# Side-chain swaps in a minibinder against a Streptomyces acetyltransferase

The target was a GNAT family N-acetyltransferase from Streptomyces.

Target sequence: MLRDLVPGDDLAVQRIYSGASVTFTRGRPMTIAEATAYVTTARTQARVSPRARWCFGVAAGEDLVGVIKFRDRGAGHATLGYILREDSWGRGYCTAAVRQVITYAFTATHVDRLSAKHHPDNPASGRVLAKAGFTRTTDLQGQVDGAPVTYPVYEIHRTRAGATISAGVVRD

Starting binder sequence: QEEEVVRLLRALIAENPDYFFRAYNDYRFEEGLEPVSFEEFKRQVRENPEVAYDIQDFLQDRGV

A model of the two together, with the target as the first chain:
Amino acid sequence: MLRDLVPGDDLAVQRIYSGASVTFTRGRPMTIAEATAYVTTARTQARVSPRARWCFGVAAGEDLVGVIKFRDRGAGHATLGYILREDSWGRGYCTAAVRQVITYAFTATHVDRLSAKHHPDNPASGRVLAKAGFTRTTDLQGQVDGAPVTYPVYEIHRTRAGATISAGVVRD
Amino acid sequence: QEEEVVRLLRALIAENPDYFFRAYNDYRFEEGLEPVSFEEFKRQVRENPEVAYDIQDFLQDRGV
């Protein structure tokens, strides 16, 4: 499911960031030059010490259908983001990828709290986060091109009981 | 290698500066900072390599 990005992934990343999925992220399709920069940045940041940025490909067989990432914000907190190519929605890939990141972040890094925000007009993303064990906590006041947006924020904490992960049962 | 990535990102920003300028001021709003003018944006991109990284991260992580 999750893998590191490689130099040949730039076309697949461009495709991921070229459909309806971009509405709530960058707002416009990614050029190939932007996709190359994205892959190069992710690979470079994976080698920085101490590491602060993690970016994984979401693979369905040989098909790279999405990316999922988290960024250290300090004090054990990291923010989570993801995007899947539109034709891969509704197959549980998002929820599975989020659960794998929770396990990785809480067992292999110092992170003990993940947060994620979603656009209010994209409630499906909130449902993915909830299925993966996140709880809605607060709102974030942001902007898109200067226009105000109130983002729902979800959080999940590493449990004291041996890092018991709040990953839920996969739902049909 | 980091310098190469910064150079690549700066070139992308230069190709579509209005789009990245607007994203940068949206980012600054979320950080609790005052917006900057277009001239100040250009100066910050030129002088601070972290600005280009911050813009890229923000655009890709704006909402899940």

All structures and binding outcomes here were predicted by computation, and none was measured.

## Helix 1, helix 2 and the loop between them

Leu8Ser replaced a leucine in binder helix 1 that rested on target Ala37. In this model, the swap appeared to leave the binder no better or worse at binding, and the starting sequence remained the working design. Ser8 made no lasting contact, suggesting that this small hydrophobic patch contributed little.

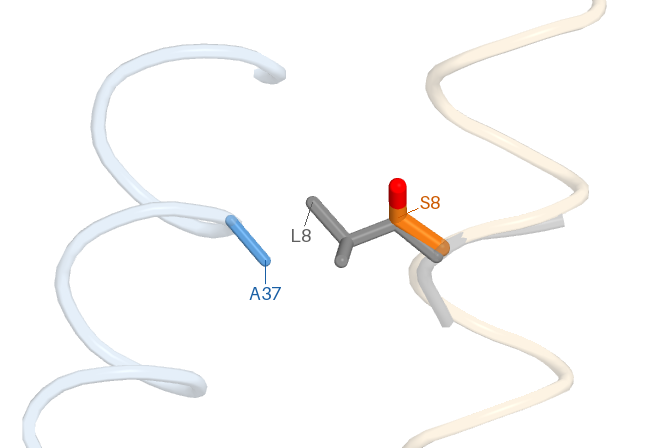
Leu8Ser beside target Ala37, with the old side chain gray, the new one orange and target residues blue. In every panel, a dashed line is a polar contact in that particular model; a bond that most other predictions lack is treated as absent in the text.

Asn16Asp put a negative charge on a loop residue that only grazed target Arg28. The swap appeared to improve predicted binding and entered the working design. Asp16 formed a salt bridge with Arg28. Since aspartate and asparagine are nearly the same shape, charge pairing probably explained the gain.

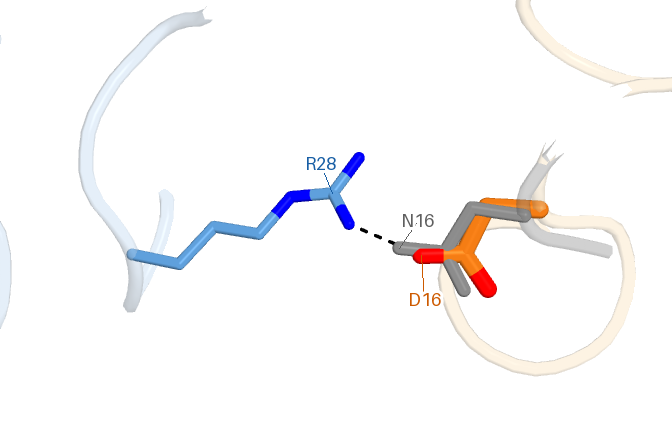
Asn16Asp beside target Arg28.

Phe29Tyr added a hydroxyl to a helix 2 ring lying against target Gly142 and Gln143. Predicted affinity was neither gained nor lost as a result, and Phe29 stayed. Tyrosine covered the same stretch along with target Gln141, so the shared ring probably mattered more than the hydroxyl.

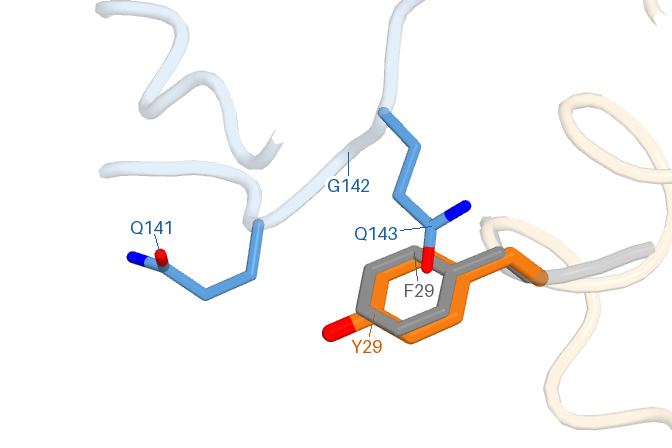
Phe29Tyr with target Gln141, Gly142 and Gln143.

Glu30Trp replaced a helix 2 glutamate that made a salt bridge with target Lys117. According to the prediction, this variant bound worse than the working design, and it was dropped. Tryptophan spread over target Lys117, Leu140, Gln141, Gly142 and Tyr151, but the broader contact apparently could not make up for the lost charge pair.

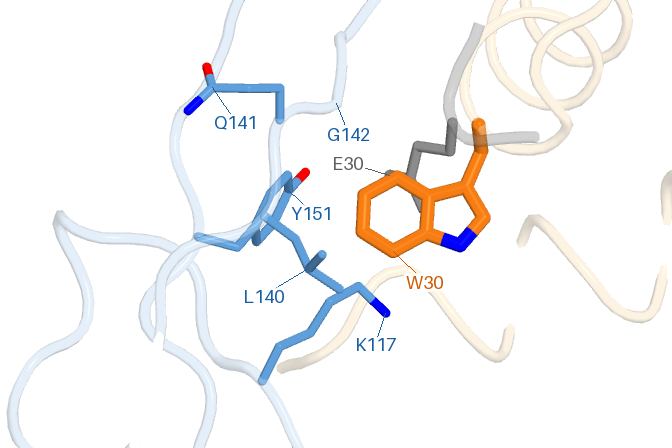
Glu30Trp with target Lys117, Leu140, Gln141, Gly142 and Tyr151.

## Helix 4 and the target's basic strands

Asp57Gln removed the charge from a helix 4 residue paired with target Arg53 and Arg71. In the model, binding appeared no better or worse, and Asp57 was retained. Glutamine only brushed those arginines and target Thr41 and Gln45, so the salt bridges seemed dispensable in this version of the binder.

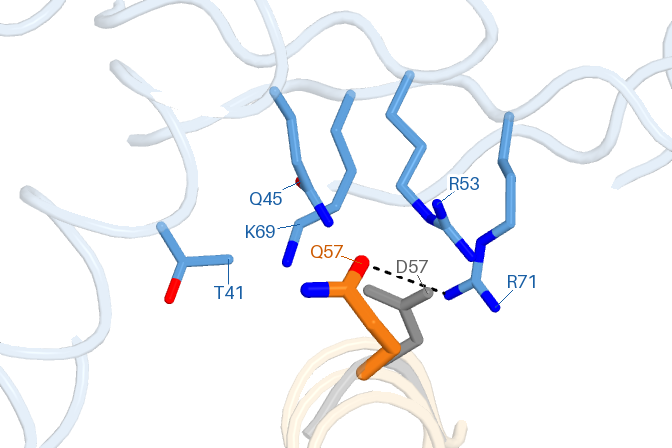
Asp57Gln with target Thr41, Gln45, Arg53, Lys69 and Arg71.

Asp61Ala, one turn along, removed an acid salt-bridged to target Lys69. It appeared to have no real effect on predicted binding and was not kept. Alanine made only glancing contact with target Gly81 and Lys117, while the backbone of binder Gln60 gained a hydrogen bond to target Tyr17. Aspartate had apparently offered little net benefit here.

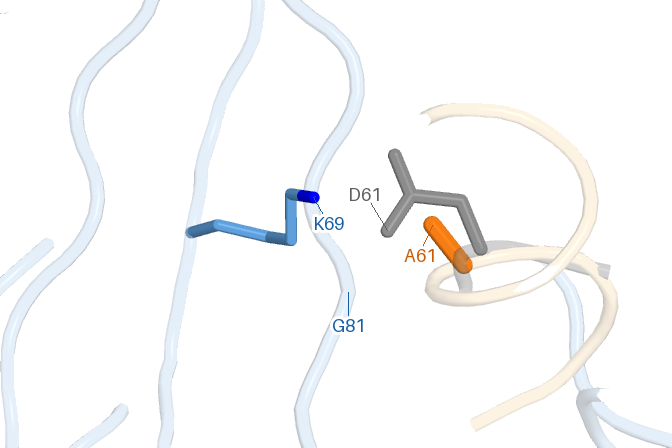
Asp61Ala with target Lys69 and Gly81.

Asp57Asn exchanged the acid between target Arg53 and Arg71 for an amide of similar size. Computed affinity was neither gained nor lost, leaving the working design unchanged. Asn57 lay against Arg53 and hydrogen-bonded to it, which suggested that a neutral polar group could serve at this stage.

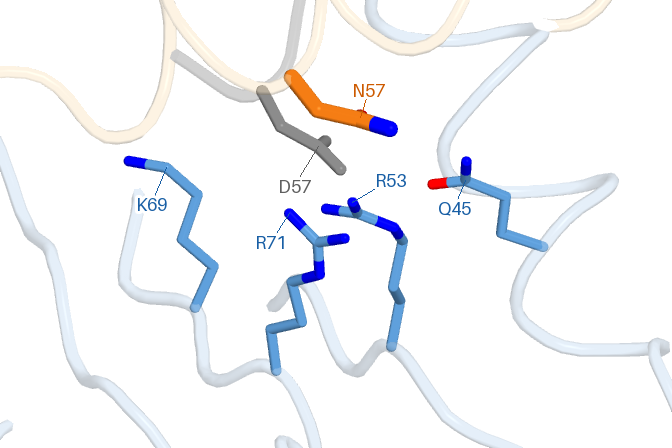
Asp57Asn with target Gln45, Arg53, Lys69 and Arg71.

Asp61Glu lengthened the acid paired with target Lys69 by one methylene. The variant was predicted to bind better than the working design and took its place. Glu61 kept the Lys69 salt bridge, added one to target Arg71 and hydrogen-bonded to target Thr79, while its backbone bonded to target Lys117. The extra reach probably seated the charge better among the basic residues, though neighboring contacts shifted too.

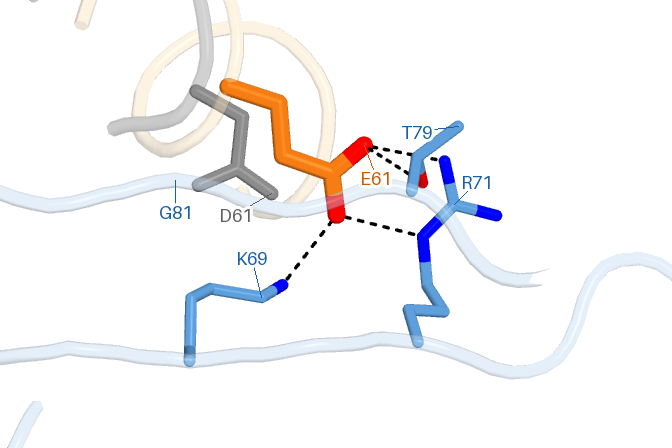
Asp61Glu with target Lys69, Arg71, Thr79 and Gly81.

## The contact faces of helices 1 and 4

Val5Tyr enlarged a helix 1 residue nestled against target Thr41 and Thr44. In this model, the swap appeared to leave the binder worse at binding, so Val5 stayed. Tyrosine held on to Thr44 alone, perhaps because the ring was too large for a surface that suited a short, branched side chain.

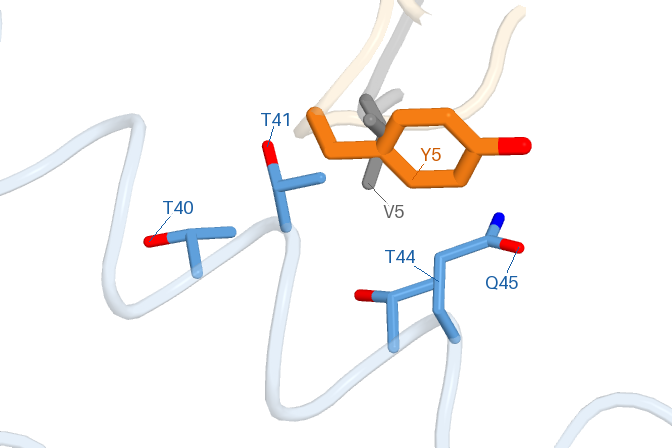
Val5Tyr with target Thr40, Thr41, Thr44 and Gln45.

Glu61Trp replaced the glutamate that engaged target Lys69, Arg71 and Thr79. It appeared to impair predicted binding and was set aside. Tryptophan lay across target Lys69 to Arg71 and Thr79 to Gly81, without the salt bridges or hydrogen bonds. As at binder position 30, aromatic bulk seemed a poor substitute for a well-placed acid.

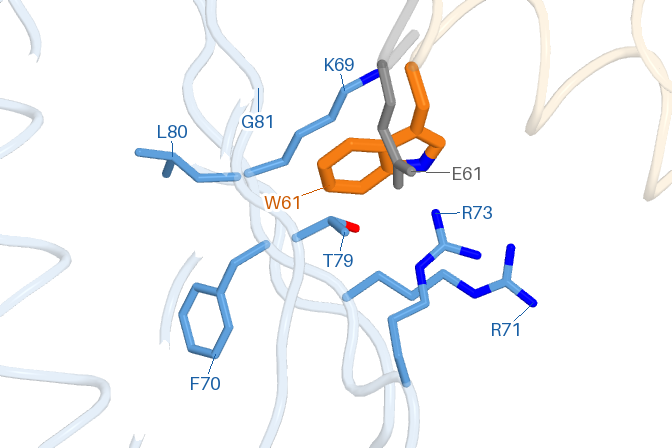
Glu61Trp with target Lys69, Phe70, Arg71, Arg73, Thr79, Leu80 and Gly81.

Leu59Tyr changed a helix 4 leucine that leaned on target Arg26. Predicted affinity was lost as a result, and the leucine was kept. Tyrosine still met Arg26, but binder Gln60 and Glu61 lost their polar bonds to target Lys69. The larger ring may have nudged the helix, at a cost that new salt bridges from binder Glu50 and Asp54 did not offset.

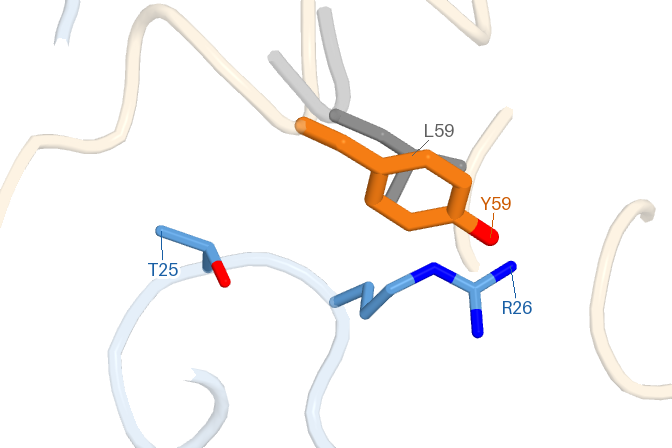
Leu59Tyr with target Thr25 and Arg26.

## The N-terminus and helix 2

Gln1Gly removed the binder's first side chain, which lightly touched target Thr44 and Arg47. According to the prediction, the variant bound better, and it became the working design. Glycine merely skimmed Thr44, and the contacts did not explain the gain.

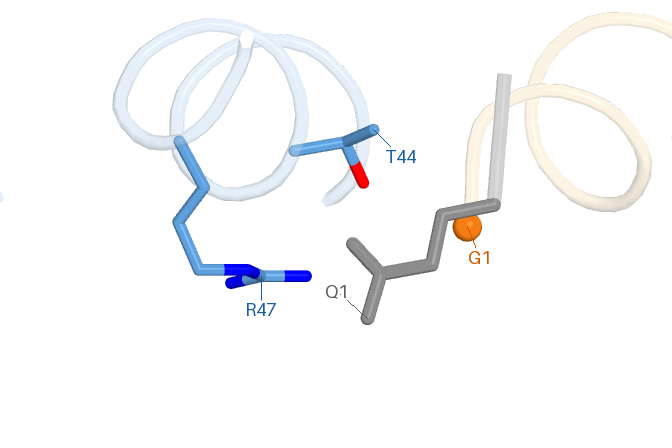
Gln1Gly with target Thr44 and Arg47.

Phe20Tyr added a hydroxyl to a helix 2 ring just within reach of target Arg28 and Glu34. In this model, the swap appeared to make the binder better at binding, and it was carried forward. Tyr20 hydrogen-bonded to Glu34. The hydroxyl probably helped because it found an acceptor on the target, which it had not at binder position 29.

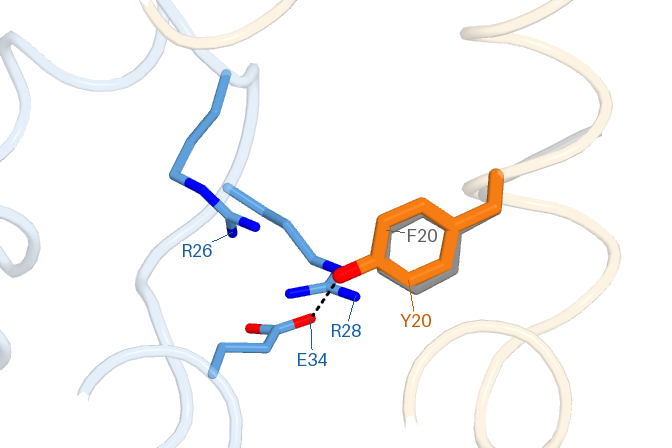
Phe20Tyr with target Arg26, Arg28 and Glu34.

## Helix 4 and the C-terminal tail

Leu59Pro put proline in place of the leucine against target Arg26. It appeared to impair predicted binding severely and was discarded. Pro59 had no stable contact with the target, and distant contacts from binder Glu2 and Tyr53 were lost. Proline cannot donate a backbone hydrogen bond, so it may have distorted helix 4 as well as removing the packing.

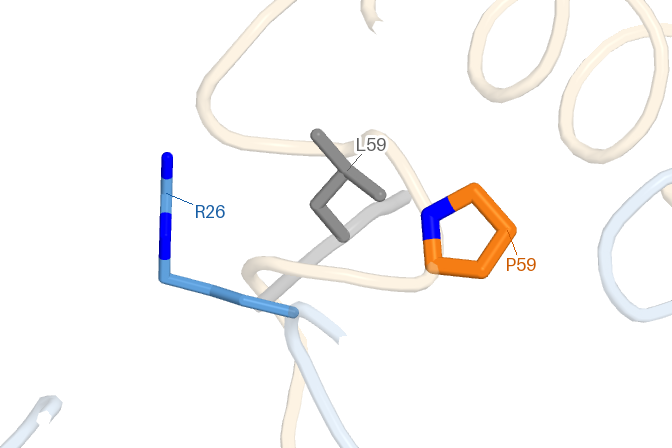
Leu59Pro beside target Arg26.

Asp57Ala cut back an acid that by now formed salt bridges with target Arg53, Lys69 and Arg71. Computed affinity fell as a result, and Asp57 stayed. Alanine touched only Arg71, and binder Gln60 lost its side-chain hydrogen bond to Lys69. Since both amides had been tolerated, the site seemed to need polarity, although the charge may also have become more important as the working design changed.

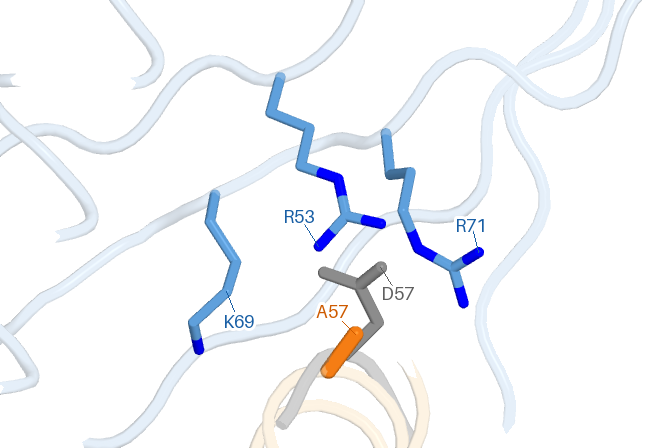
Asp57Ala with target Arg53, Lys69 and Arg71.

Gly63Ala added a methyl to a tail residue sitting loosely among target Phe24, Thr25, Lys117, His118, His119 and Tyr151. The variant was predicted to bind much like the working design and was not adopted. Alanine fitted against Phe24, both histidines and Tyr151, while binder Arg62 lost contact with Tyr151, so gains and losses may have cancelled.

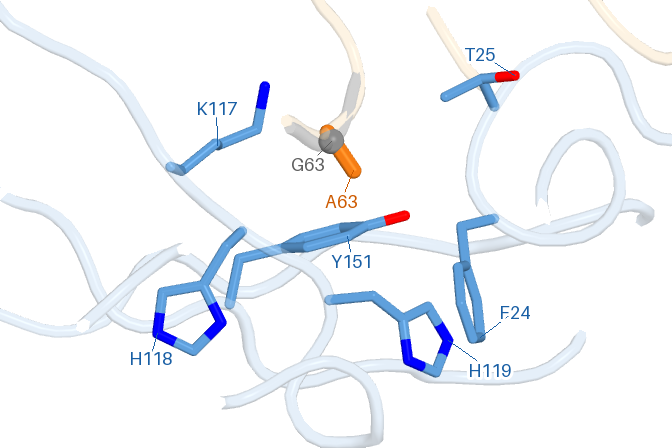
Gly63Ala with target Phe24, Thr25, Lys117, His118, His119 and Tyr151.

Leu59Gly stripped away the side chain resting on target Arg26. In this model, it appeared to leave the binder far worse at binding, and it was rejected. Glycine scarcely reached target Thr25 and Arg26, and binder Glu2 and Tyr53 lost their hydrogen bonds to target Gln45. Like proline, glycine gave up the packing and is a poor helix former, which could explain why both cost more than tyrosine.

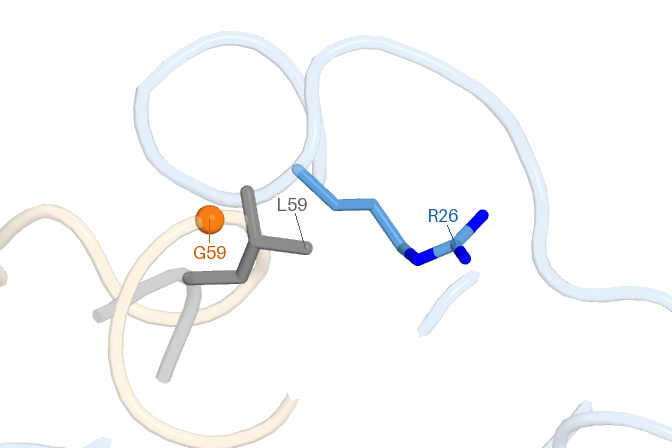
Leu59Gly beside target Arg26.

Tyr53Trp replaced a helix 4 tyrosine that hydrogen-bonded to target Gln45 and lay against target Arg53. The swap appeared to weaken predicted binding, so Tyr53 remained. Tryptophan touched target Thr41 and Gln45, but without the hydrogen bond or the Arg53 contact, and binder Asp57 lost its salt bridge to target Lys69. The smaller ring and its hydroxyl probably fitted this site better.

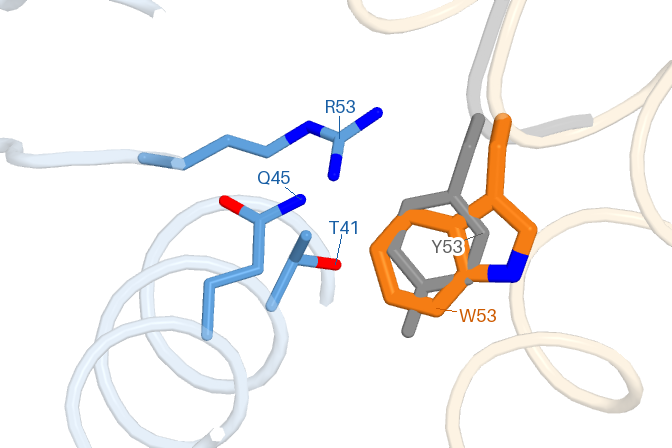
Tyr53Trp with target Thr41, Gln45 and Arg53.

Arg62Phe changed a tail arginine that lay along target Thr25, Val144 and Tyr151, its backbone hydrogen-bonded to target Lys117. According to the prediction, the variant bound worse than the working design, and it was not kept. Phenylalanine contacted target Thr25, Arg26, Lys117, His118 and Tyr151, and its backbone bonded to target Tyr82 instead. Binder Tyr19 lost its hold on Arg26, suggesting that a repositioned tail had disturbed its neighbors.

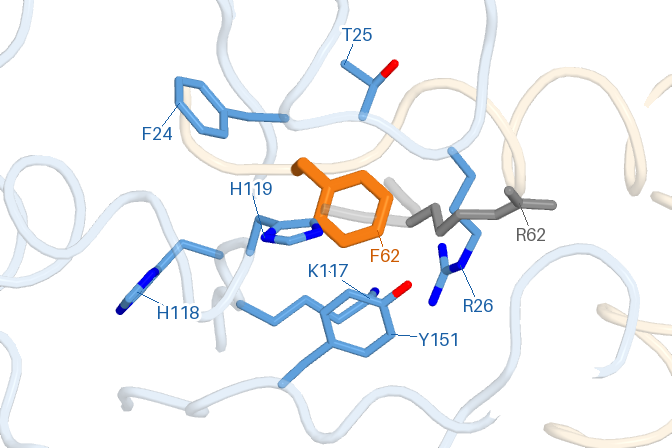
Arg62Phe, with the old binder laid onto the new pose, among target Phe24, Thr25, Arg26, Lys117, His118, His119 and Tyr151.

## The whole interface

The best design combined Gln1Gly, Asn16Asp, Phe20Tyr and Asp61Glu. It was predicted to bind far better than the start, and its interface was modelled with confidence.

Final binder sequence: GEEEVVRLLRALIAEDPDYYFRAYNDYRFEEGLEPVSFEEFKRQVRENPEVAYDIQDFLQERGV

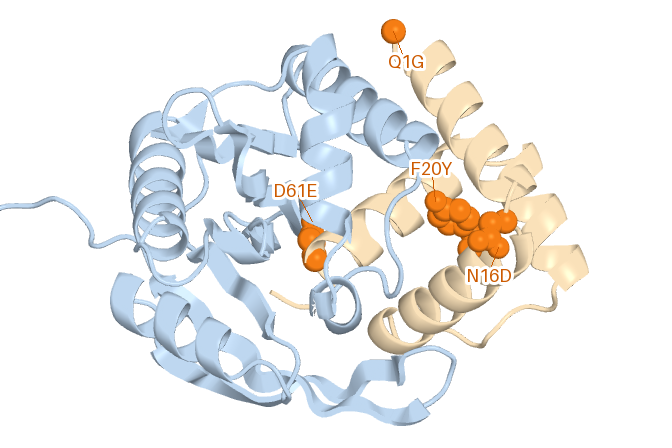
The final complex, with the target pale blue, the binder pale orange and the side chains that differ from the start as orange spheres.

The predictions favored acids that reached the target's basic residues: binder Asp16 for Arg28, Glu30 for Lys117, and Glu61 for Lys69 and Arg71. Binder position 57 suited aspartate or, in an earlier working design, a polar amide. Tyrosines were favored at binder positions 20 and 53, where they hydrogen-bonded to target Glu34 and Gln45. Aliphatic side chains fared best at Val5, against the target's threonines, and especially at Leu59, against target Arg26. Arginine was preferred at binder position 62, and glycine, for no evident reason, at position 1, while positions 8, 29 and 63 tolerated the swaps tried.

The predictions argued against new aromatic bulk at binder positions 5, 30, 53, 59, 61 and 62, against alanine at 57, and most strongly against proline or glycine at 59.